Side-chain choices for a minibinder against a Veillonellaceae corrinoid adenosyltransferase

The site on this corrinoid adenosyltransferase from Veillonellaceae posed a mixed chemical problem. Its helices displayed aromatic rings and small hydrophobic side chains right beside charged and polar groups, so a binder had to cover the greasy surface without stranding those groups away from water or a hydrogen-bond partner. Nothing here was measured; both the structures and the outcomes are computed predictions.

Target sequence: MNAKVYTKTGDKGSTSLYTGERLSKASLRVEAYGTIDELQAVLGVARAFSEHDDIQQVIYGIQKELWQLMADVASLGQEPTITDAHIENLEKIIDSYDAKMEPLTKFIVPGDKKSSALLHQCRTVTRRAERALLRAAESGEAIHEVNIRYLNRLSDCCYMLARAEFEL

Starting binder, 78 residues: GLEEYKKRLLAKLDKAEANGAEFLQEAIPFFEKWIKEAKERGDKEAAEMLEYNLYLQIRNFAAFVALINALREEVRAL

Folding the sequences together gives this model.
């Protein structure tokens, strides 16, 4: 990997995003990007350690949807690419795994399987990303409401995937 | 046994790195398209944020490889 491919500055007219000076007014959206990026990273590690091909495929699909989410957050004047159908698909995923598992009646120690523990981290990072978007919206930015609803459901999905990785 | 377990773990780490590289390769044209569209419509703020997002994807993969290498060292030391 060569990081220099995308760190070049100055010759393309860039005013240097790496100083943060031009993004100071949008710092809440930058915080949201960073949190969504953190979620992307943890999902990638969870996928790498998952012992279930179906869960790996679900995670990969979610990771690609996070690219759409990041583009939506960057492009507030455009129609969002995340839609109610994406949220409905998360709900179908949740319901599918819920149907395969017994009701939770015992304490389970999350850490006995690496991917399950990482998916619980994904759950909490997702909730933080949702709050970052909410803060940006509360500051007056035209955040797409569907992006916030997507993150809300995604945290539920991460919880269900964490259970499925452990129990199934 | 232990040697077979170490081999499986190392193979998983190799696959994880390859899958991460594939993910980055897919991310680049996705973000480049959005960056181009933002510039064409004159939305400088969106273009800058999308460029930053692409940079984050590249940096994220570099950090992921560093993690994978650290884990390889731990597995080899078992």
């Amino acid at each position: 990997m060569n990081a220099k491919v995308y760190t070049k500055t100055g010759d393309k007219g860039s005013t240097s995003l790496y100083t943060g000076e031009r993004l100071s007014k949008a710092s809440l959206r930058v915080e949201a990007y960073g949190t969504i990026d953190e979620l992307q990273a943890v999902l990638g590690v969870a996928r790498a350690f998952s012992e279930h091909d179906d869960i790996q495929q679900v995670i990969y699909g979610i990771q690609k949807e996070l690219w759409q989410l990041m583009a939506d957050v960057a492009s507030l004047g455009q129609e969002p690419t995340i839609t109610d159908a994406h949220i409905e698909n998360l709900e179908k995923i949740i319901d599918s795994y819920d149907a395969k598992m017994e009701p939770l009646t015992k304490f389970i120690v999350p850490g006995d399987k690496k991917s399950s523990a990482l998916l619980h981290q994904c759950r909490t990072v997702t909730r933080r990303a949702e709050r970052a978007l909410l803060r940006a919206a509360e500051s007056g930015e035209a955040i797409h409401e569907v992006n916030i609803r997507y993150l809300n459901r995604l945290s539920d999905c991460c919880y269900m995937l964490a259970r499925a990785e452990f129990e199934l | 046994g232990l040697e077979e377990y170490k081999k499986r773990l190392l193979a998983k780490l190799d696959k994880a790195e390859a899958n991460g590289a594939e993910f980055l390769q897919e991310a680049i044209p996705f973000f480049e398209k959005w960056i181009k569209e933002a510039k064409e419509r004159g939305d400088k703020e969106a273009a800058e944020m999308l460029e930053y997002n692409l940079y984050l994807q590249i940096r994220n993969f570099a950090a992921f490889v560093a993690l994978i290498n650290a884990l390889r060292e731990e597995v080899r030391a078992l």

The binder met the site with two helices. All mutations below were in the binder, and each design was built on and compared with the current lead, initially the starting sequence.

Design 1. With tryptophan in place of Tyr55, in helix 2, predicted binding was essentially unchanged. The tyrosine had rested against the target's Thr7 and Tyr18, whereas the larger indole found no consistent partner. Those contacts seemed to contribute little, and the mutation was not kept.

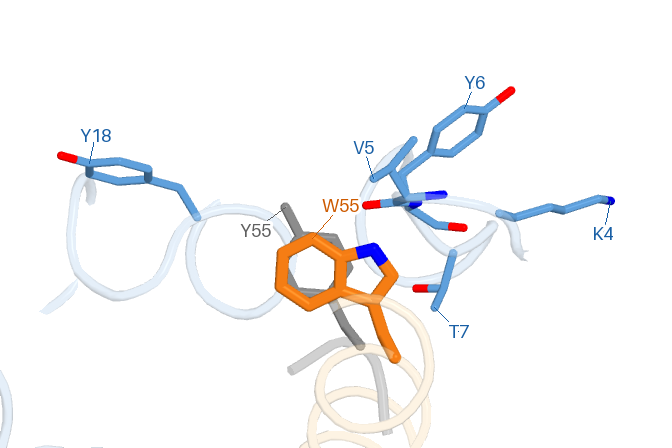
Tryptophan in place of Tyr55 near target Tyr6, Thr7 and Tyr18, with the old side chain gray, the new one orange and target residues blue. Here and below, any dashes link polar atoms that lie close in one sampled model; the description keeps to bonds found in a majority of the models.

Design 2. Tryptophan in place of Ala46 and phenylalanine in place of Glu51, both in helix 2, were predicted to be strongly deleterious. Ala46 had grazed the target's Ala74 and Ser75, and Glu51 its Leu17, but the mutant could not be placed reliably. An indole may have been too large for a space that held a methyl group, although the pairing left the blame uncertain.

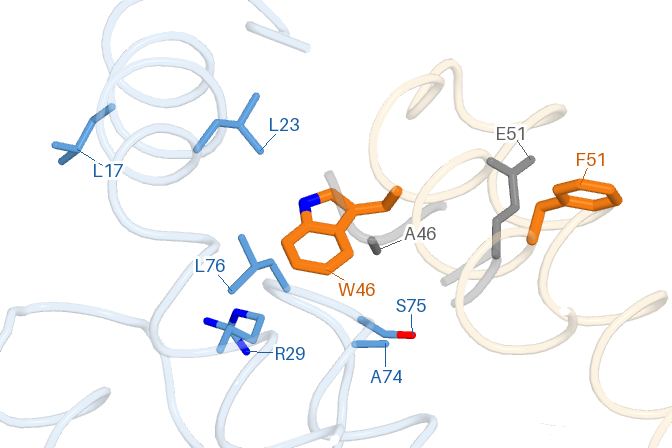
Tryptophan in place of Ala46 and phenylalanine in place of Glu51, with target Leu17, Ala74 and Ser75.

Design 3. Lysine in place of Glu32 (helix 1) with methionine in place of Ile58 (helix 2) was predicted to be neutral. Position 32 made no lasting contact with either charge. Ile58 had lain against the target's Ala3 and Tyr6, while methionine only brushed Tyr6, suggesting that this packing mattered little. Neither mutation was retained.

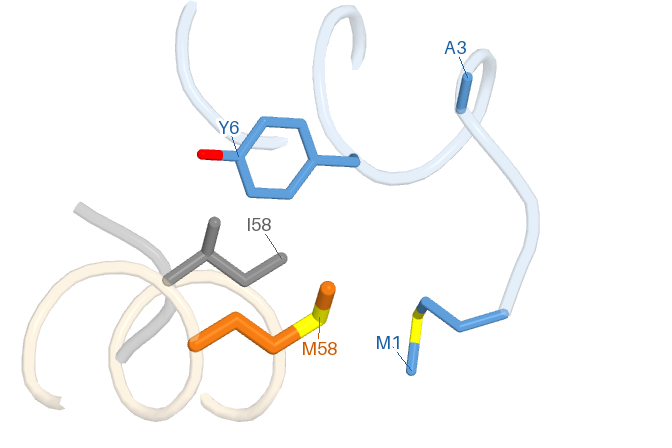
Methionine in place of Ile58, with target Met1, Ala3 and Tyr6.

Design 4. A binder with isoleucine in place of Ala46 was predicted to bind far worse. The alanine's light contact with target Ala74 and Ser75 gave way to a complex with no dependable arrangement. Both larger residues tried here fitted the same reading: helix 2 probably passed too close to the target to allow extra bulk.

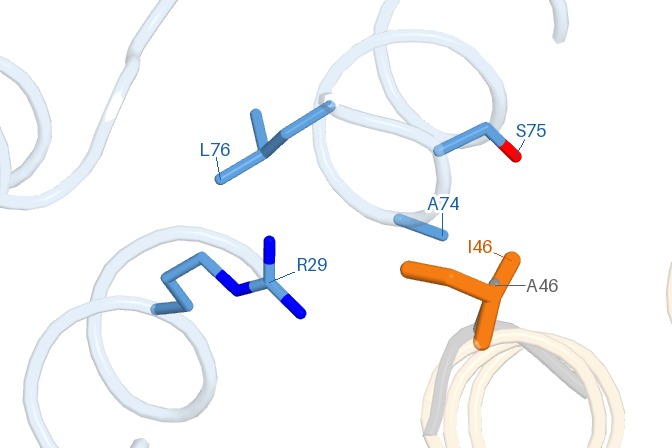
Isoleucine in place of Ala46, laid onto the earlier design's pose beside target Arg29, Ala74 and Ser75.

Design 5. Isoleucine in place of both Glu51 and Phe64, in helix 2, left predicted binding about the same. Position 51 lost its faint touch on target Leu17, and neither residue at 64 engaged the target steadily. Elsewhere, binder Tyr52 gained packing against target Tyr18, while binder Asn53 lost its hydrogen bond to target Tyr33. The pair was not kept, but the tolerance at 51 pointed further toward position 46 as the trouble in design 2.

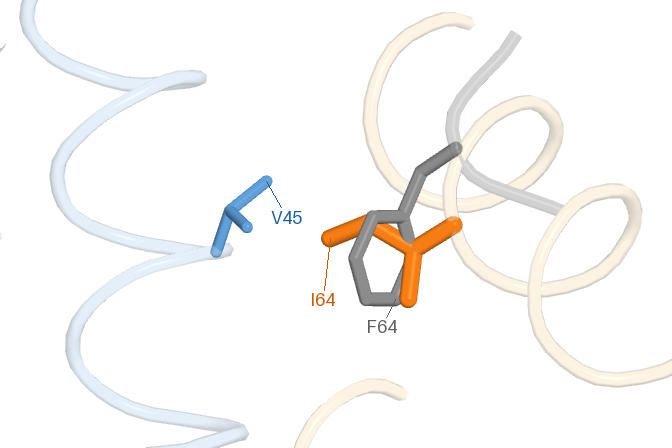
Isoleucine in place of Phe64, with target Val45.

Design 6. Predicted binding was much weaker with leucine in place of Gln57, in helix 2. The glutamine had made only glancing contact with the target's Asp37, Gln40, Trp67 and Met70, yet without it the binder had no convincing placement. Leucine's side chain cannot form hydrogen bonds, so it may have covered polar groups while offering them nothing in return.

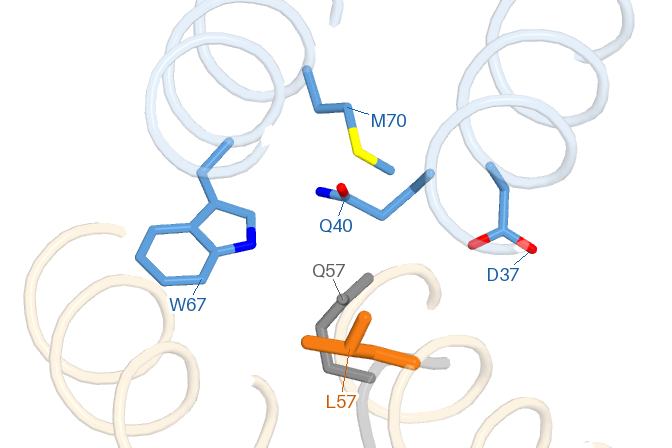
Leucine in place of Gln57, among target Asp37, Gln40, Trp67 and Met70.

Design 7. Asparagine in place of Phe23 (helix 1) and tyrosine in place of Glu48 (helix 2) sharply reduced predicted binding. Phe23 had nestled among the target's Gln40, Tyr60, Gln63 and Trp67, and Glu48 had formed a salt bridge with its Arg22. The mutant's position was uncertain. Losing the ring, the charge pair or both could have been responsible.

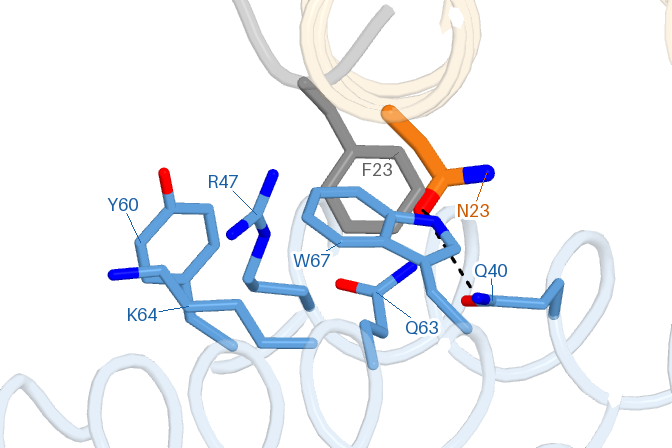
Asparagine in place of Phe23, with target Gln40, Tyr60, Gln63 and Trp67.

Design 8. With methionine in place of Phe30 and isoleucine in place of Arg41, both in helix 1, the design was predicted to bind much more weakly. Phe30 had covered the target's Trp67, Gln68 and Ala71, while Arg41 reached a target loop, hydrogen bonding to Ser75 and leaning on Gln78. No trustworthy complex emerged. Methionine lacks a flat ring and isoleucine lacks arginine's reach and polar tip, so either might have mattered.

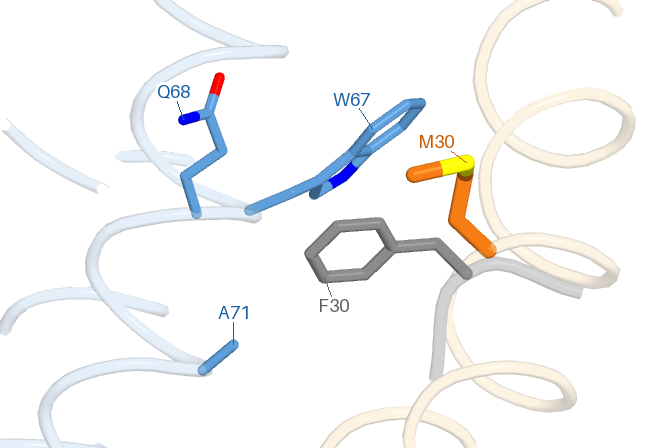
Methionine in place of Phe30, with target Trp67, Gln68 and Ala71.

Design 9. Tyrosine in place of Leu56, in helix 2, was predicted to be highly deleterious. Leucine had sat against the target's Asp37, and the mutant had no well-defined binding mode. The longer, rigid ring plausibly did not fit against that target helix.

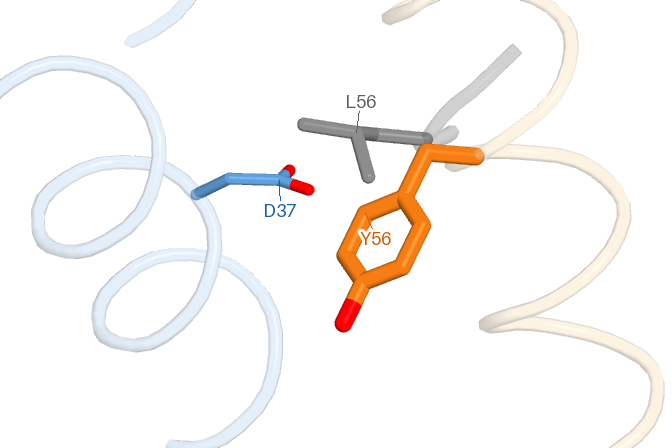
Tyrosine in place of Leu56, beside target Asp37.

Design 10. Predicted binding was reduced by serine in place of Asn60 together with isoleucine in place of Val65, both in helix 2. Asn60 had just reached the target's Asp37 and Ala41, whereas Val65 had no regular partner. That made the shortening at 60 the likelier cause, though the mutations were not separated and the new complex was too uncertain to interpret.

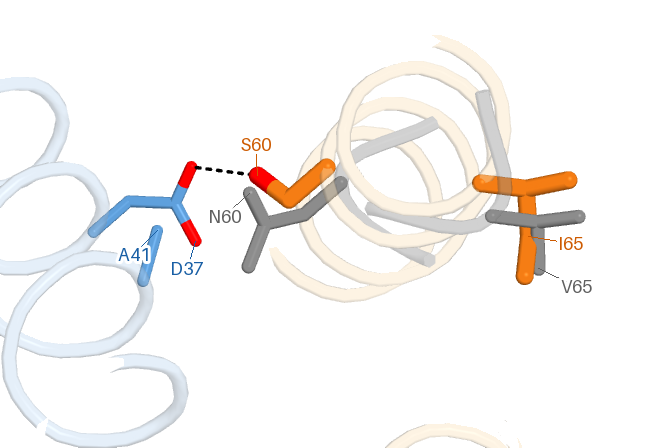
Serine in place of Asn60 and isoleucine in place of Val65, with target Asp37 and Ala41.

Design 11. Glutamate in place of Arg41 (helix 1) and glutamine in place of Met49 (helix 2) gave far weaker predicted binding. Arg41 had held the target's Ser75 and Gln78, and Met49 had lain among its Arg29, Tyr33 and Ala74. The mutant could not be positioned with confidence. Glutamate removed a hydrogen-bond donor and glutamine made a hydrophobic packing residue polar, either of which could have been costly.

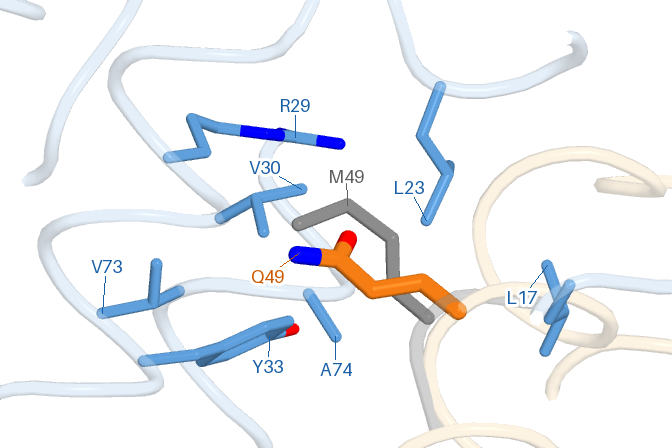
Glutamine in place of Met49, laid onto the earlier design's pose near target Arg29, Val30, Tyr33 and Ala74.

Design 12. The combination of isoleucine in place of Ala27 (helix 1) and glutamate in place of Leu67 (helix 2) was predicted to bind far worse. Ala27 had fitted against target Trp67, and Leu67 against target Val45; afterward there was no reliable docking. Crowding the tryptophan and setting a charge against the valine were both reasonable explanations.

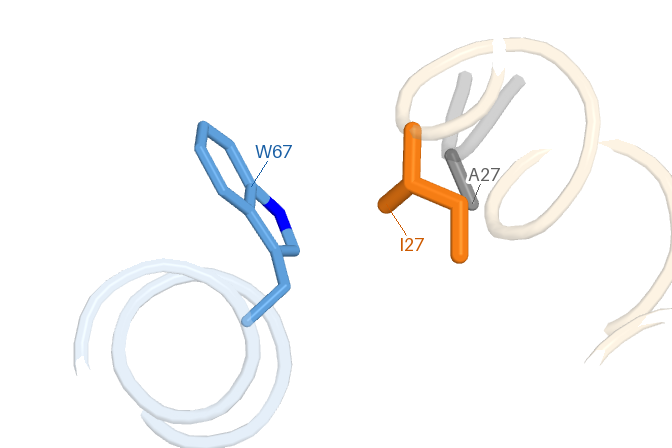
Isoleucine in place of Ala27, beside target Trp67.

Design 13. With methionine in place of Phe23, predicted binding was weaker. Methionine still met the target's Tyr60, Gln63 and Trp67 but no longer its Gln40. Farther away, binder Leu56 and Leu71 lost their packing on target Asp37 and Phe49, respectively. Consistent with design 7, the aromatic ring appeared to help seat the binder. The starting sequence remained the current lead.

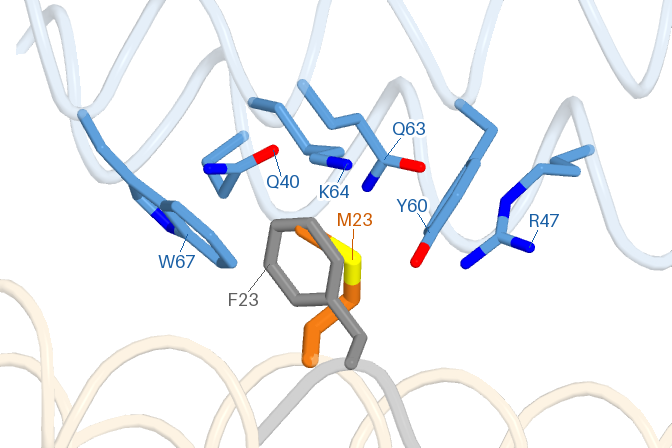
Methionine in place of Phe23, with target Gln40, Tyr60, Gln63 and Trp67.

Design 14. Glutamine in place of Glu22 (helix 1) and aspartate in place of Asn60 (helix 2) greatly improved predicted binding. Glu22 had made no steady contact, and Gln22 lightly touched target Tyr60. Position 60, previously grazing target Asp37 and Ala41, now held a negative charge close to Asp37, which would ordinarily be repulsive. These contacts did not explain the gain, and neither mutation could be credited alone. Both were carried into the current lead.

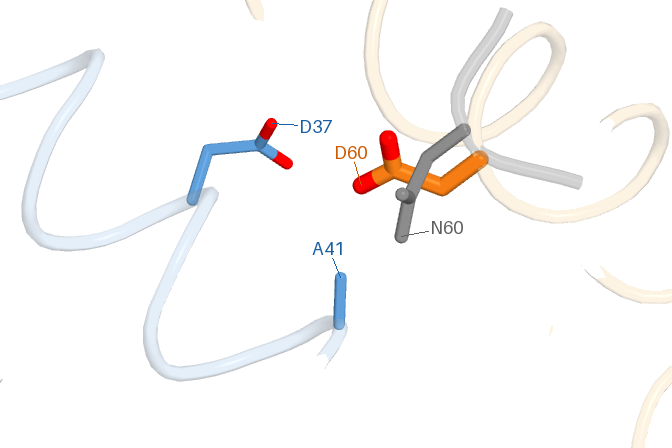
Aspartate in place of Asn60, with target Asp37 and Ala41.

Design 15. With glycine in place of Asn53, in helix 2, the design was predicted to bind much more tightly. Asparagine had hydrogen bonded to target Tyr33 and pressed against both it and Met70; glycine only skimmed them. The binder shifted, bringing its Met49 onto target Val30, its Tyr52 onto target Tyr33, and its Gln57 into a hydrogen bond with target Asp37. Glycine usually costs helix stability, but here removing the side chain probably let the neighbors settle into a better fit. This became the current lead.

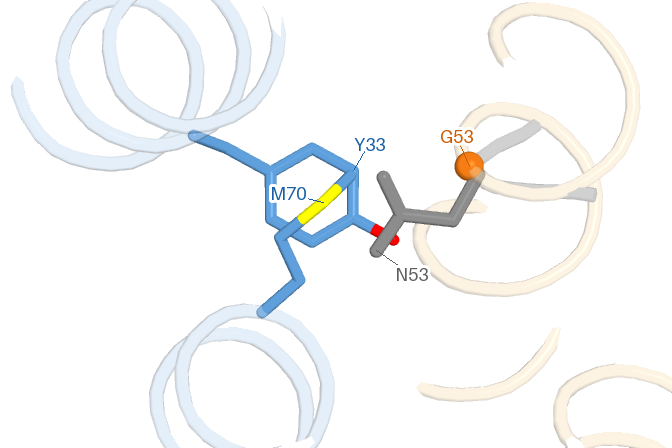
Glycine in place of Asn53, with target Tyr33 and Met70.

Design 16. Glutamate in place of Leu9, in helix 1, was predicted to be neutral. Neither side chain had a persistent target contact, which probably explained the indifference. Binder Tyr55 picked up packing on target Leu17 without evident benefit, and the mutation was not adopted.

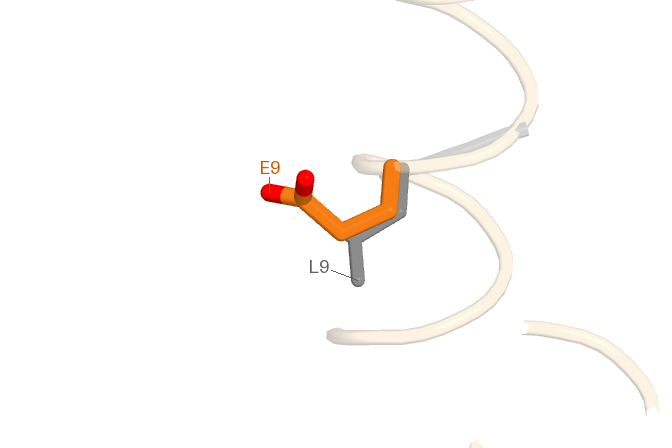
Glutamate in place of Leu9, with the old binder laid onto the new pose and no target residue near enough to draw.

Design 17. Predicted binding was about the same with serine in place of Asn19, in helix 1. A marginal contact with target Arg47 became a hydrogen bond, and binder Ala16 and Glu26 gained packing on target Ala48 and Tyr60, respectively. The new bond may merely have replaced bonds to water. The current lead stood.

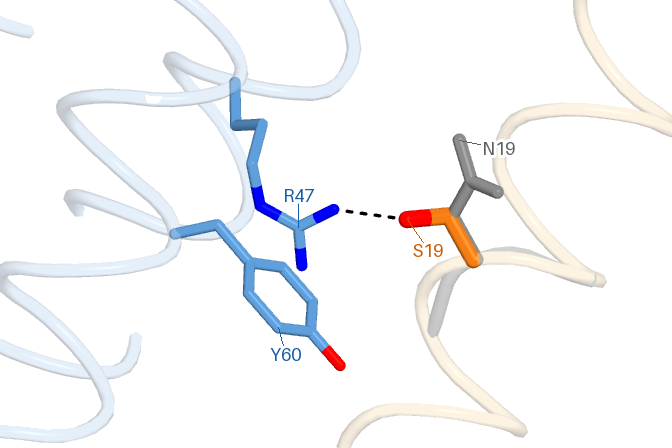
Serine in place of Asn19, with the old binder laid onto the new pose near target Arg47 and Tyr60.

The best overall was design 15, carrying glutamine in place of Glu22, glycine in place of Asn53 and aspartate in place of Asn60. It was predicted to bind far better than the start, and its interface was modelled with confidence.

Final binder: GLEEYKKRLLAKLDKAEANGAQFLQEAIPFFEKWIKEAKERGDKEAAEMLEYGLYLQIRDFAAFVALINALREEVRAL

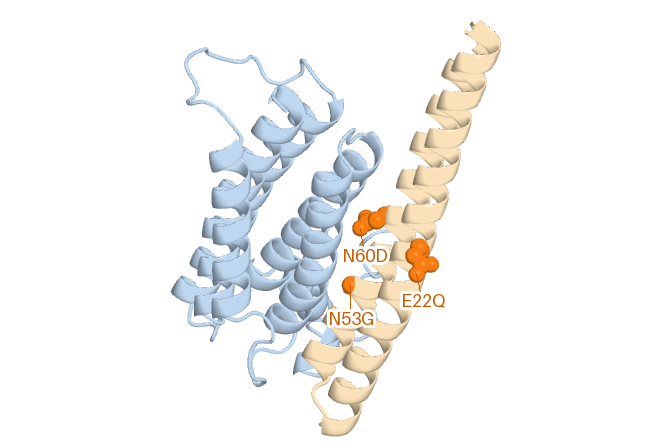
The whole final complex, with the target pale blue, the binder pale orange and side chains that differ from the start as orange spheres.

On helix 1, the predictions favored an aromatic cradle around the target's Trp67, formed by binder Phe23, Phe30 and Phe31 with a small Ala27 between them. Only Phe23 among these was tested alone, and it was preferred over methionine. Around this core, binder Glu26 bonded to target Tyr60 and Lys64, Trp34 lay on target Ala71 and Thr81, and Arg41 bonded to target Ser75.

On helix 2, they favored very small residues at 46 and 53, leucine over tyrosine at 56, and a polar Gln57, which in the final model hydrogen bonded to the target's Asp37, Gln40 and Trp67. Binder Met49 and Leu67 supplied hydrophobic packing, though each was changed only in a pair. Asp60 was supported only in company with Gln22; in the final model it hydrogen bonded to target Gln40 and rested on target Ala41 despite the nearby like charge.

The changes to avoid, by these predictions, were added bulk at binder positions 46 and 56, a hydrophobic replacement for Gln57 and loss of the ring at 23. Mutations at 9, 19, 32, 55 and 58 made little difference. Close fit along the target's helices seemed to count for more than simply adding contacts.